Mutational analysis of a minibinder against a DUF3237 domain-containing protein

The site on this target, a DUF3237 domain-containing protein from a Planctomycetaceae bacterium, posed a problem of mixed chemistry. Its strands and loops placed hydrophobic side chains among histidines, charges of both signs and exposed backbone, so a binder had to cover nonpolar surface while still satisfying polar groups.

Target sequence: MTTEFRCTGWWEQTGCGRQPMKSLSLQILQTGILGSGQDMVGTFSLAGKLQPDGTVRILKQYHNRHHVLYVGMYDGEGTMSGLWEIGPDHGRWLIHFETMKGTTTSDIQEIIPA

Starting design, an 80-residue helical minibinder: MSEENRERLKKLPKYLESLNIPSLEDLYKVDLISYNQLKKDGDEDETEFERMKLKYIEDALKEKRAEEKAKKGKGGKKNA

Predicted starting complex, target first:
Amino acid sequence: MTTEFRCTGWWEQTGCGRQPMKSLSLQILQTGILGSGQDMVGTFSLAGKLQPDGTVRILKQYHNRHHVLYVGMYDGEGTMSGLWEIGPDHGRWLIHFETMKGTTTSDIQEIIPA
Amino acid sequence: MSEENRERLKKLPKYLESLNIPSLEDLYKVDLISYNQLKKDGDEDETEFERMKLKYIEDALKEKRAEEKAKKGKGGKKNA
């Protein structure tokens, strides 16, 4: 079962404010999370997992560049958020699922393996 | 500068050494935004941290670019 979502999201670094992630989309699968988007740094792919207890880990890979680990929690209502780290630096991130093609945020919990 | 930010600076050189030139250029661009905004806000501690971070990134870029140039030059001038 595959569910696609158009998403909004941002990340922030101290002093930088919230930087939007554009063209952001995620597929939620029984085996994990896949996605893509772009921001001021460049185009990226996402690969990760959303656990039944709501924990989420997403590896954000900028194409031909570095990667960023996003760690956080899904709130059960369409929002994931948490912290990212790059070396000794860190910041906050948030991704919000928008309704697409008749799907709802409740569908996300039904996809996750128990 | 705060002790927390001193510790963050200590960790930067090792991390920056692990990055390629495009990644360093990306980090510089983002960090410059942070630096300029923090300076406008008057946050002296964070501004100094970001200033030093920009310098470390610049130094890492100079080192990596020099390494790439040396490899091209040395490759054509071996004694043999």

All structures and binding outcomes described here were computed, not measured. In the starting model, binder helix 1 lay against target I86, G87, P88 and D89. Helix 2 ran from target R65 and H66, past W11 and M40, to the T14–G15 loop, and helix 3 reached target T14 and D89. Each candidate was made by mutating the best design so far and was compared with it.

1. Scoring S34A with K53R suggested better binding to the target. In helix 2, A34 still rested on target G15 but lacked serine's hydrogen bond to the target T14 backbone. In helix 3, R53 preserved the salt bridge to target D89, and elsewhere binder D31 gained a hydrogen bond to target Q13. Arginine's broader charged group may have suited the carboxylate, but neither mutation could be credited alone. Both were carried forward.

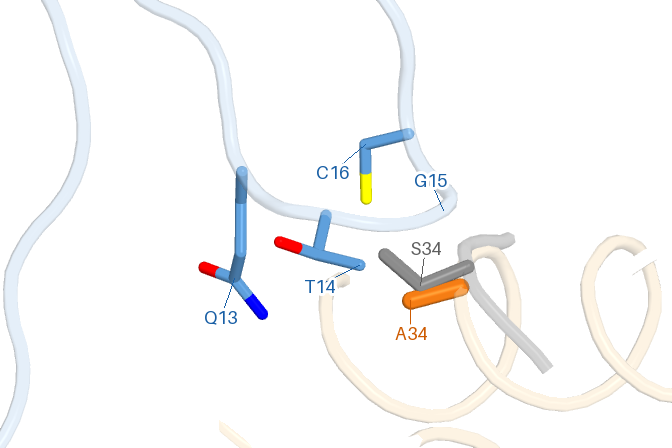
Binder S34A near target Q13, T14, G15 and C16, with the old side chain gray, the new one orange and target residues blue. Throughout, dashed lines are the polar contacts of just the one model drawn; only those that persist from model to model count as bonds in the text.

2. The Y15F, L27F, E46L variant showed improved predicted binding. In helix 1, F15 covered target I86, G87 and P88 as tyrosine had. In helix 2, F27 settled against target H66 and I86, which leucine had only grazed, while L46 in helix 3 drew away from target T14. Binder E4, R8 and S23 gained hydrogen bonds, although K11 and L12 eased off target P88. Fuller packing by F27 was one plausible contributor, and all three mutations were kept.

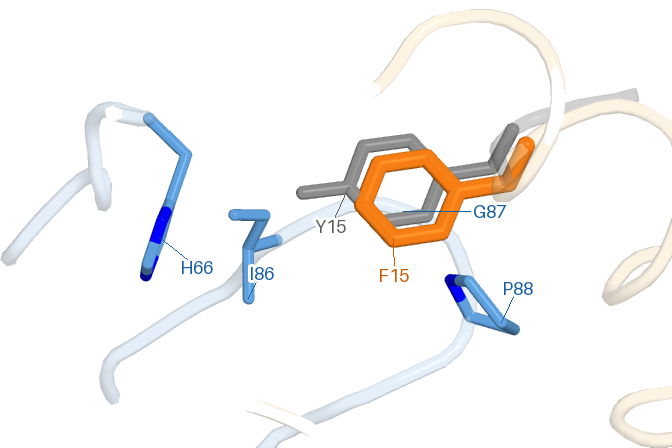
Binder Y15F near target H66, I86, G87 and P88.

3. E50Y merited a look because it improved predicted binding. The helix 3 glutamate had only brushed target T14, whereas tyrosine hydrogen-bonded to target Q13 and the T14 backbone. The benefit could have come from its longer reach or from removing a charge beside this loop. Y50 was retained.

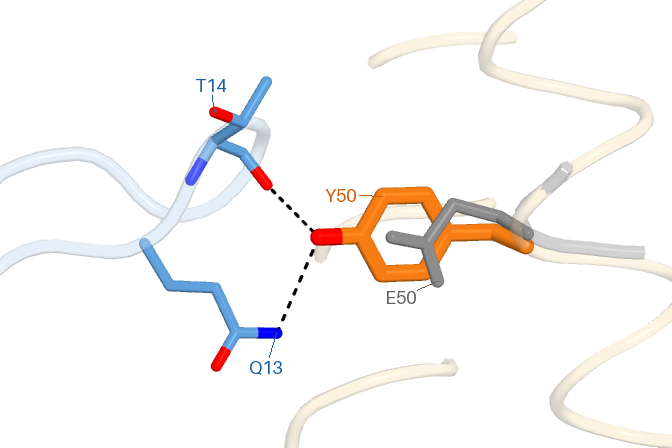
Binder E50Y near target Q13 and T14.

4. With I33A, the binder's modelled hold on the target loosened. In helix 2, I33 had lain against target C16, while alanine only skimmed target M40, and binder A34 lost contact with target G15. New contacts from binder R8 and Y50 apparently did not replace that nonpolar packing. I33 stayed.

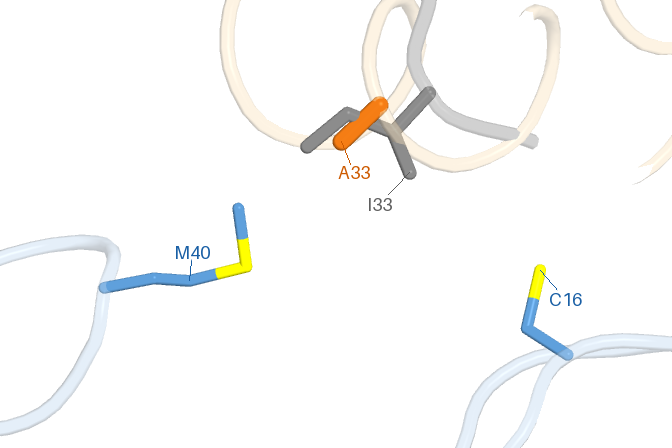
Binder I33A near target C16 and M40.

5. Scoring I33W suggested poorer binding. Tryptophan reached target Q19 and M40 as well as C16, yet binder A34 again left target G15. The large ring may have disturbed the seating of helix 2 despite touching more surface, and it was not adopted.

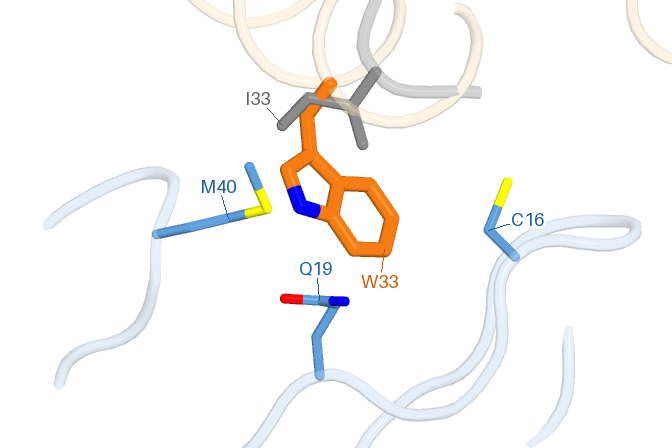
Binder I33W near target C16, Q19 and M40.

6. The A34L, L38R variant showed greatly reduced predicted binding. Both helix 2 positions lost their packing against target G15, and binder V30, D31 and I33 parted from target W11, Q13 and C16, respectively. Glycine lets a helix approach closely, so larger side chains probably pushed this one aside. The pair was discarded.

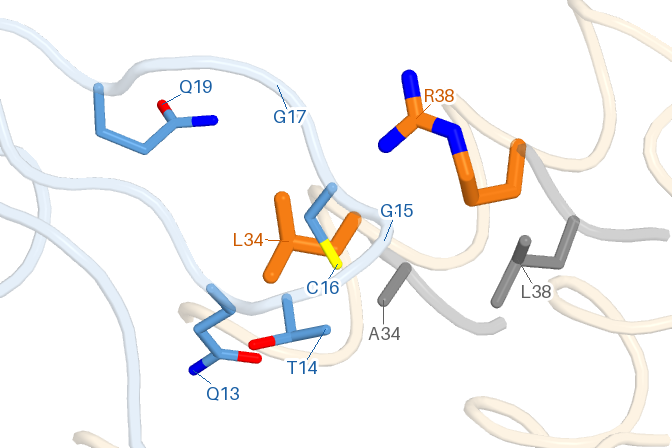
Binder A34L and L38R near target Q13, G15, G17 and Q19.

7. The combination E4D, S23L, D26V was of interest because it severely impaired predicted binding. Previously, E4 in helix 1 had hydrogen-bonded to target H90, while in helix 2 S23 had hydrogen-bonded to target H66 and D26 had formed a salt bridge with target R65. Leucine and valine side chains could supply neither interaction. The candidate could not be placed reliably on the target and was dropped.

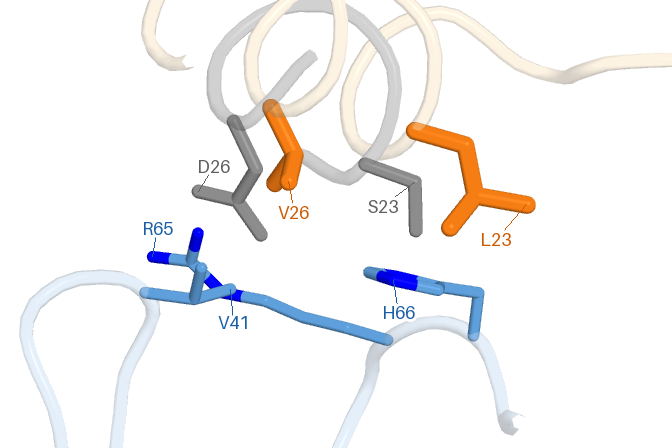
Binder D26V and S23L near target V41, R65 and H66.

8. With V30E, L46E and R53I, the computed hold loosened sharply, and no dependable binding mode emerged. V30E put a charge where valine had met nonpolar target W11 and M40, R53I removed a salt-bridge partner of target D89, and L46E restored the starting residue. Either of the first two could have explained the loss. None was kept.

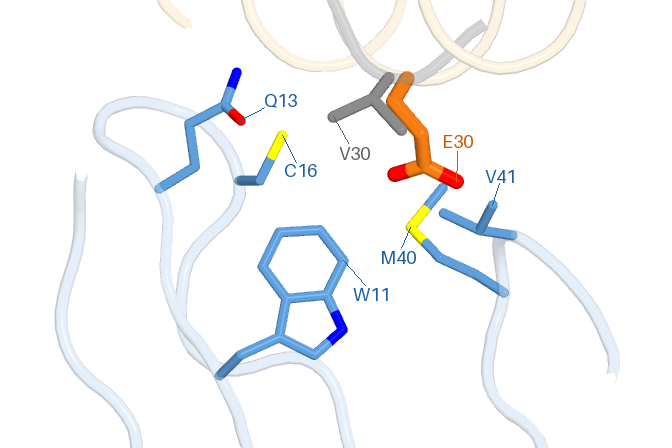
Binder V30E, overlaid on the earlier pose, near target W11, M40 and V41.

9. Scoring R8K, F15Y and I33R together suggested poorer binding. In helix 1, R8 had bound the target P88 backbone and D89, whereas lysine lay against target H90. Y15 retained the ring's contacts, and R33 shifted from target C16 to M40. Losing the polar links of R8 or charging a nonpolar patch may have been responsible. The candidate was set aside.

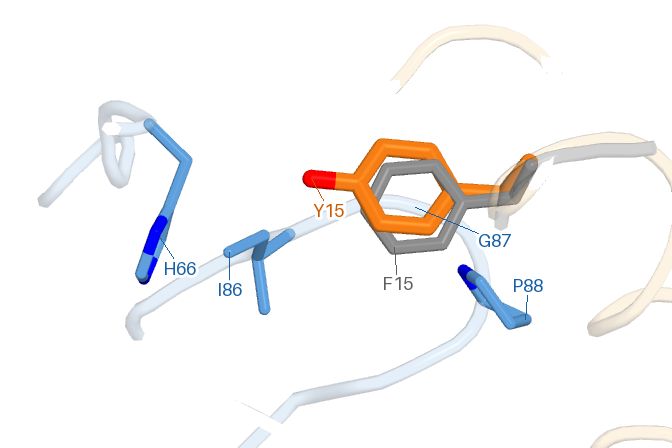
Binder F15Y near target H66, I86, G87 and P88.

10. The R8G, F27Y, Q37E variant showed much weaker predicted binding. Glycine forfeited arginine's salt bridge and hydrogen bond, and could also have destabilized helix 1. Y27 traded packing on target H66 and I86 for a hydrogen bond to target D89, while E37 in helix 2 lost a marginal contact with target G15. All three were rejected.

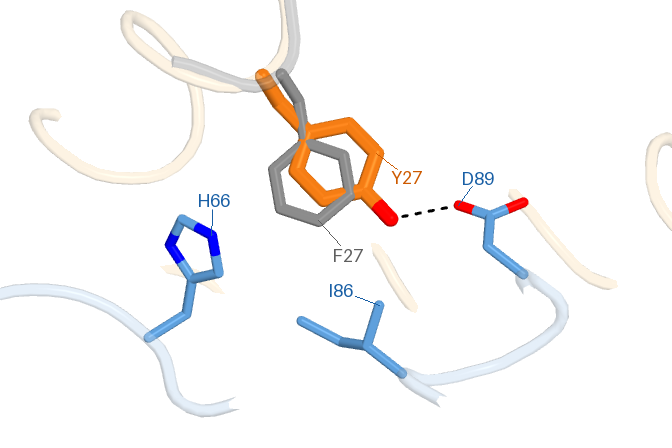
Binder F27Y near target H66, I86 and D89.

11. L12F with K74L deserved a look because it left predicted binding about the same. Position 12 in helix 1 stayed at the fringe of target P88, and position 74 in helix 3 had no lasting target contact before or after. The added hydrophobic surface seemingly found little to cover, and neither mutation was kept.

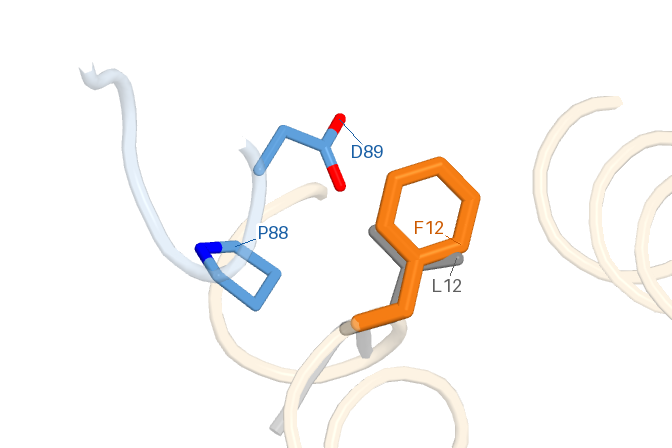
Binder L12F near target P88 and D89.

12. With S23L alone, the predicted hold loosened drastically, leaving no trustworthy model of the complex. Serine had fitted against target H66 and hydrogen-bonded to both its backbone and side chain. Leucine lacked the hydroxyl and was probably too bulky for so close a fit. This mutation was enough to reproduce the result of candidate 7, and S23 stayed.

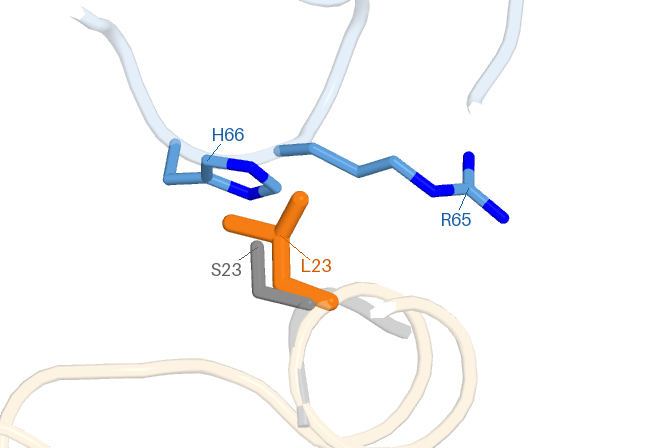
Binder S23L, overlaid on the earlier pose, near target R65 and H66.

13. Scoring F15W suggested far poorer binding. Tryptophan covered the same target residues, I86, G87 and P88. Binder L12 regained target P88, while binder V30 lost target W11. These modest changes did not explain the size of the drop. F15 was retained.

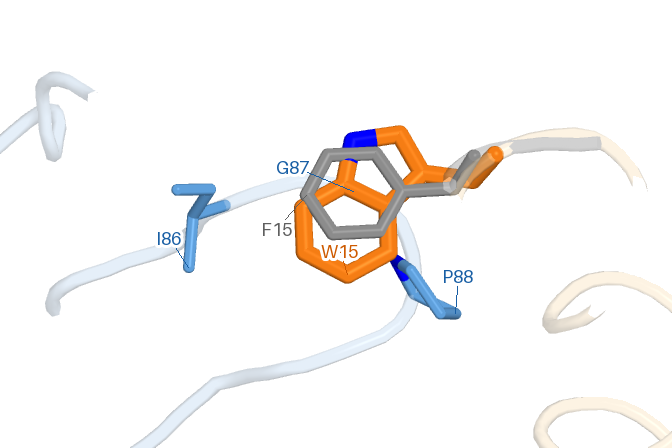
Binder F15W near target I86, G87 and P88.

14. The L38A variant showed essentially unchanged predicted binding. Alanine no longer reached target G15, but binder I33 and L46 gained packing against target M40 and T14, respectively, perhaps in compensation. L38 appeared dispensable, though it remained in the best design so far.

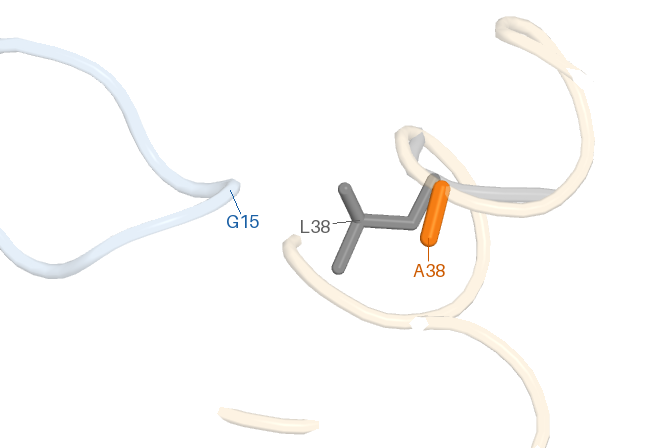
Binder L38A near target G15.

15. The combination F15D, N20K, R53E was worth examining because it impaired predicted binding. The binder adopted a different pose, in which its D15, lacking a ring to pack, lay near the like charge of target D53. Binder loop residue 20 lost its hydrogen bond to the target N64 backbone, and binder E53 paired with target K49 and R57 instead of D89. The mutations were discarded.

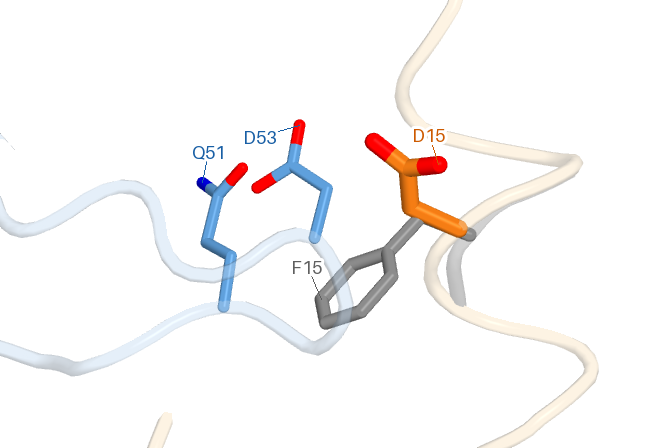
Binder F15D near target Q51 and D53, with the old binder overlaid on the new pose.

16. With V30I and Y50A, the modelled hold was about the same. I30 made only glancing contacts around target W11 and M40, and A50 lost tyrosine's hydrogen bonds. Binder E4, R8 and K29 also shed contacts, so the contacts did not account for the neutral result. Unless I30 compensated, the bonds from Y50 mattered little. Neither mutation was adopted.

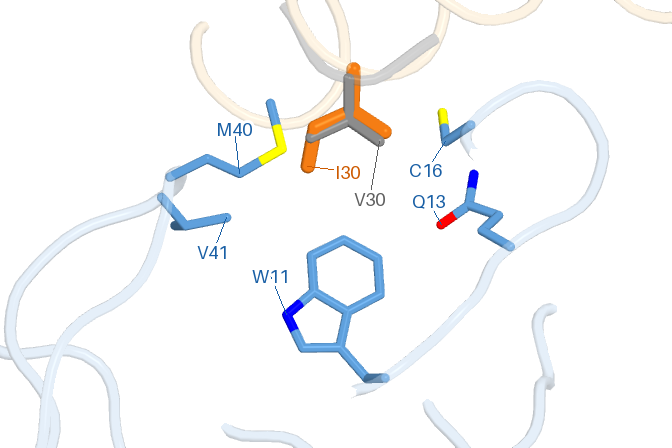
Binder V30I near target W11, Q13, C16, M40 and V41.

17. Scoring K11F, K29F and A34I together suggested much poorer binding, with no reliable placement on the target. K11 in helix 1 had been peripheral, but K29 in helix 2 had donated a hydrogen bond to the target M40 backbone, which a phenyl ring could not do. Branched I34 may also have crowded target G15. The set was dropped.

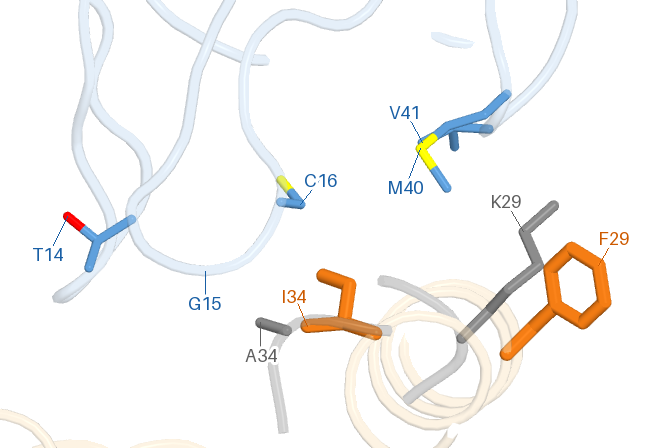
Binder A34I and K29F near target T14, G15, C16, M40 and V41.

18. The A34S variant showed improved predicted binding. Serine stayed against target G15 and hydrogen-bonded to target Q13 and the T14 backbone, taking over from binder Y50, which now leaned on target Q13. A small hydroxyl-bearing side chain appeared to satisfy this region without crowding it. The reversion was kept, and it hinted that K53R had driven the gain in candidate 1, although the surrounding sequence had since changed.

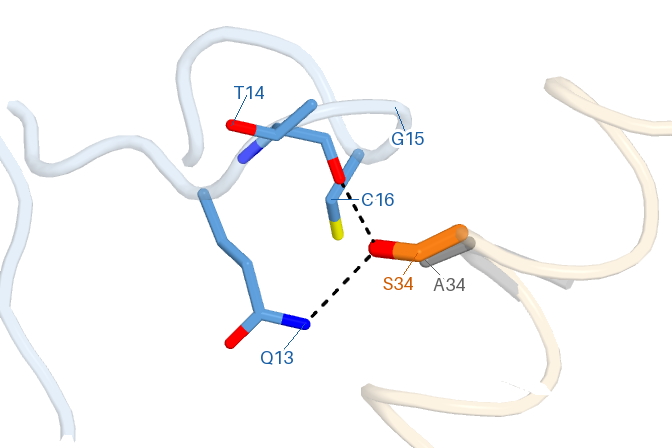
Binder A34S near target Q13, T14, G15 and C16.

19. S23N with S34L merited attention because it severely impaired predicted binding. No credible complex formed once both serines, which had bonded to target H66 and to target Q13 and T14, were enlarged. Crowding was a likely cause, but the pairing left open whether N23 alone would be tolerated. Both mutations were rejected.

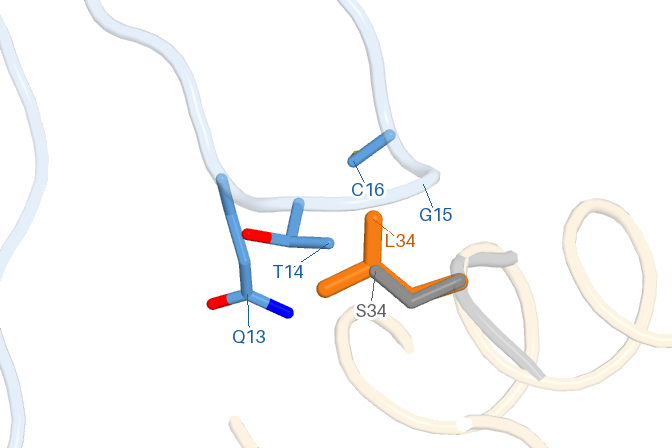
Binder S34L, overlaid on the earlier pose, near target Q13, T14, G15 and C16.

Candidate 18 was the best design overall. It carried Y15F, L27F, E46L, E50Y and K53R, had a confidently modelled interface, and was predicted to bind far better than the starting design.

Final sequence: MSEENRERLKKLPKFLESLNIPSLEDFYKVDLISYNQLKKDGDEDLTEFYRMRLKYIEDALKEKRAEEKAKKGKGGKKNA

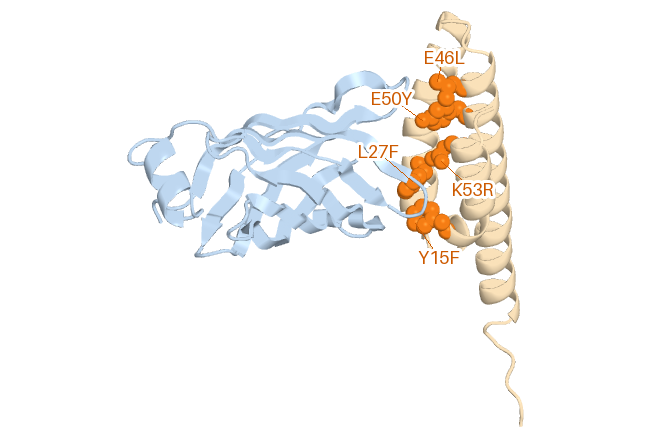
The final complex, with the target pale blue, the binder pale orange and side chains that differ from the start as orange spheres.

The predictions favored an interface centered on binder helix 2, with small hydrogen-bonding residues at its close approaches: S23 against target H66, and S34 against target Q13, T14 and G15. Between them, they favored medium aliphatic side chains at binder positions 30 and 33, over target W11, C16 and M40. The preferred design also placed F15 and F27 around target I86, R8 and R53 beside target D89, D26 against target R65, and K29 at the target M40 backbone, although most of these were tested only in combination. Binder positions 12, 38 and 74 appeared tolerant, and tyrosine was preferred to glutamate at 50. The clearest things to avoid in the binder were leucine at 23, tryptophan at 15, and either alanine or tryptophan at 33. Combined mutations also argued against bulk at 34, charges facing the nonpolar patches, and removal of the arginines that met target D89.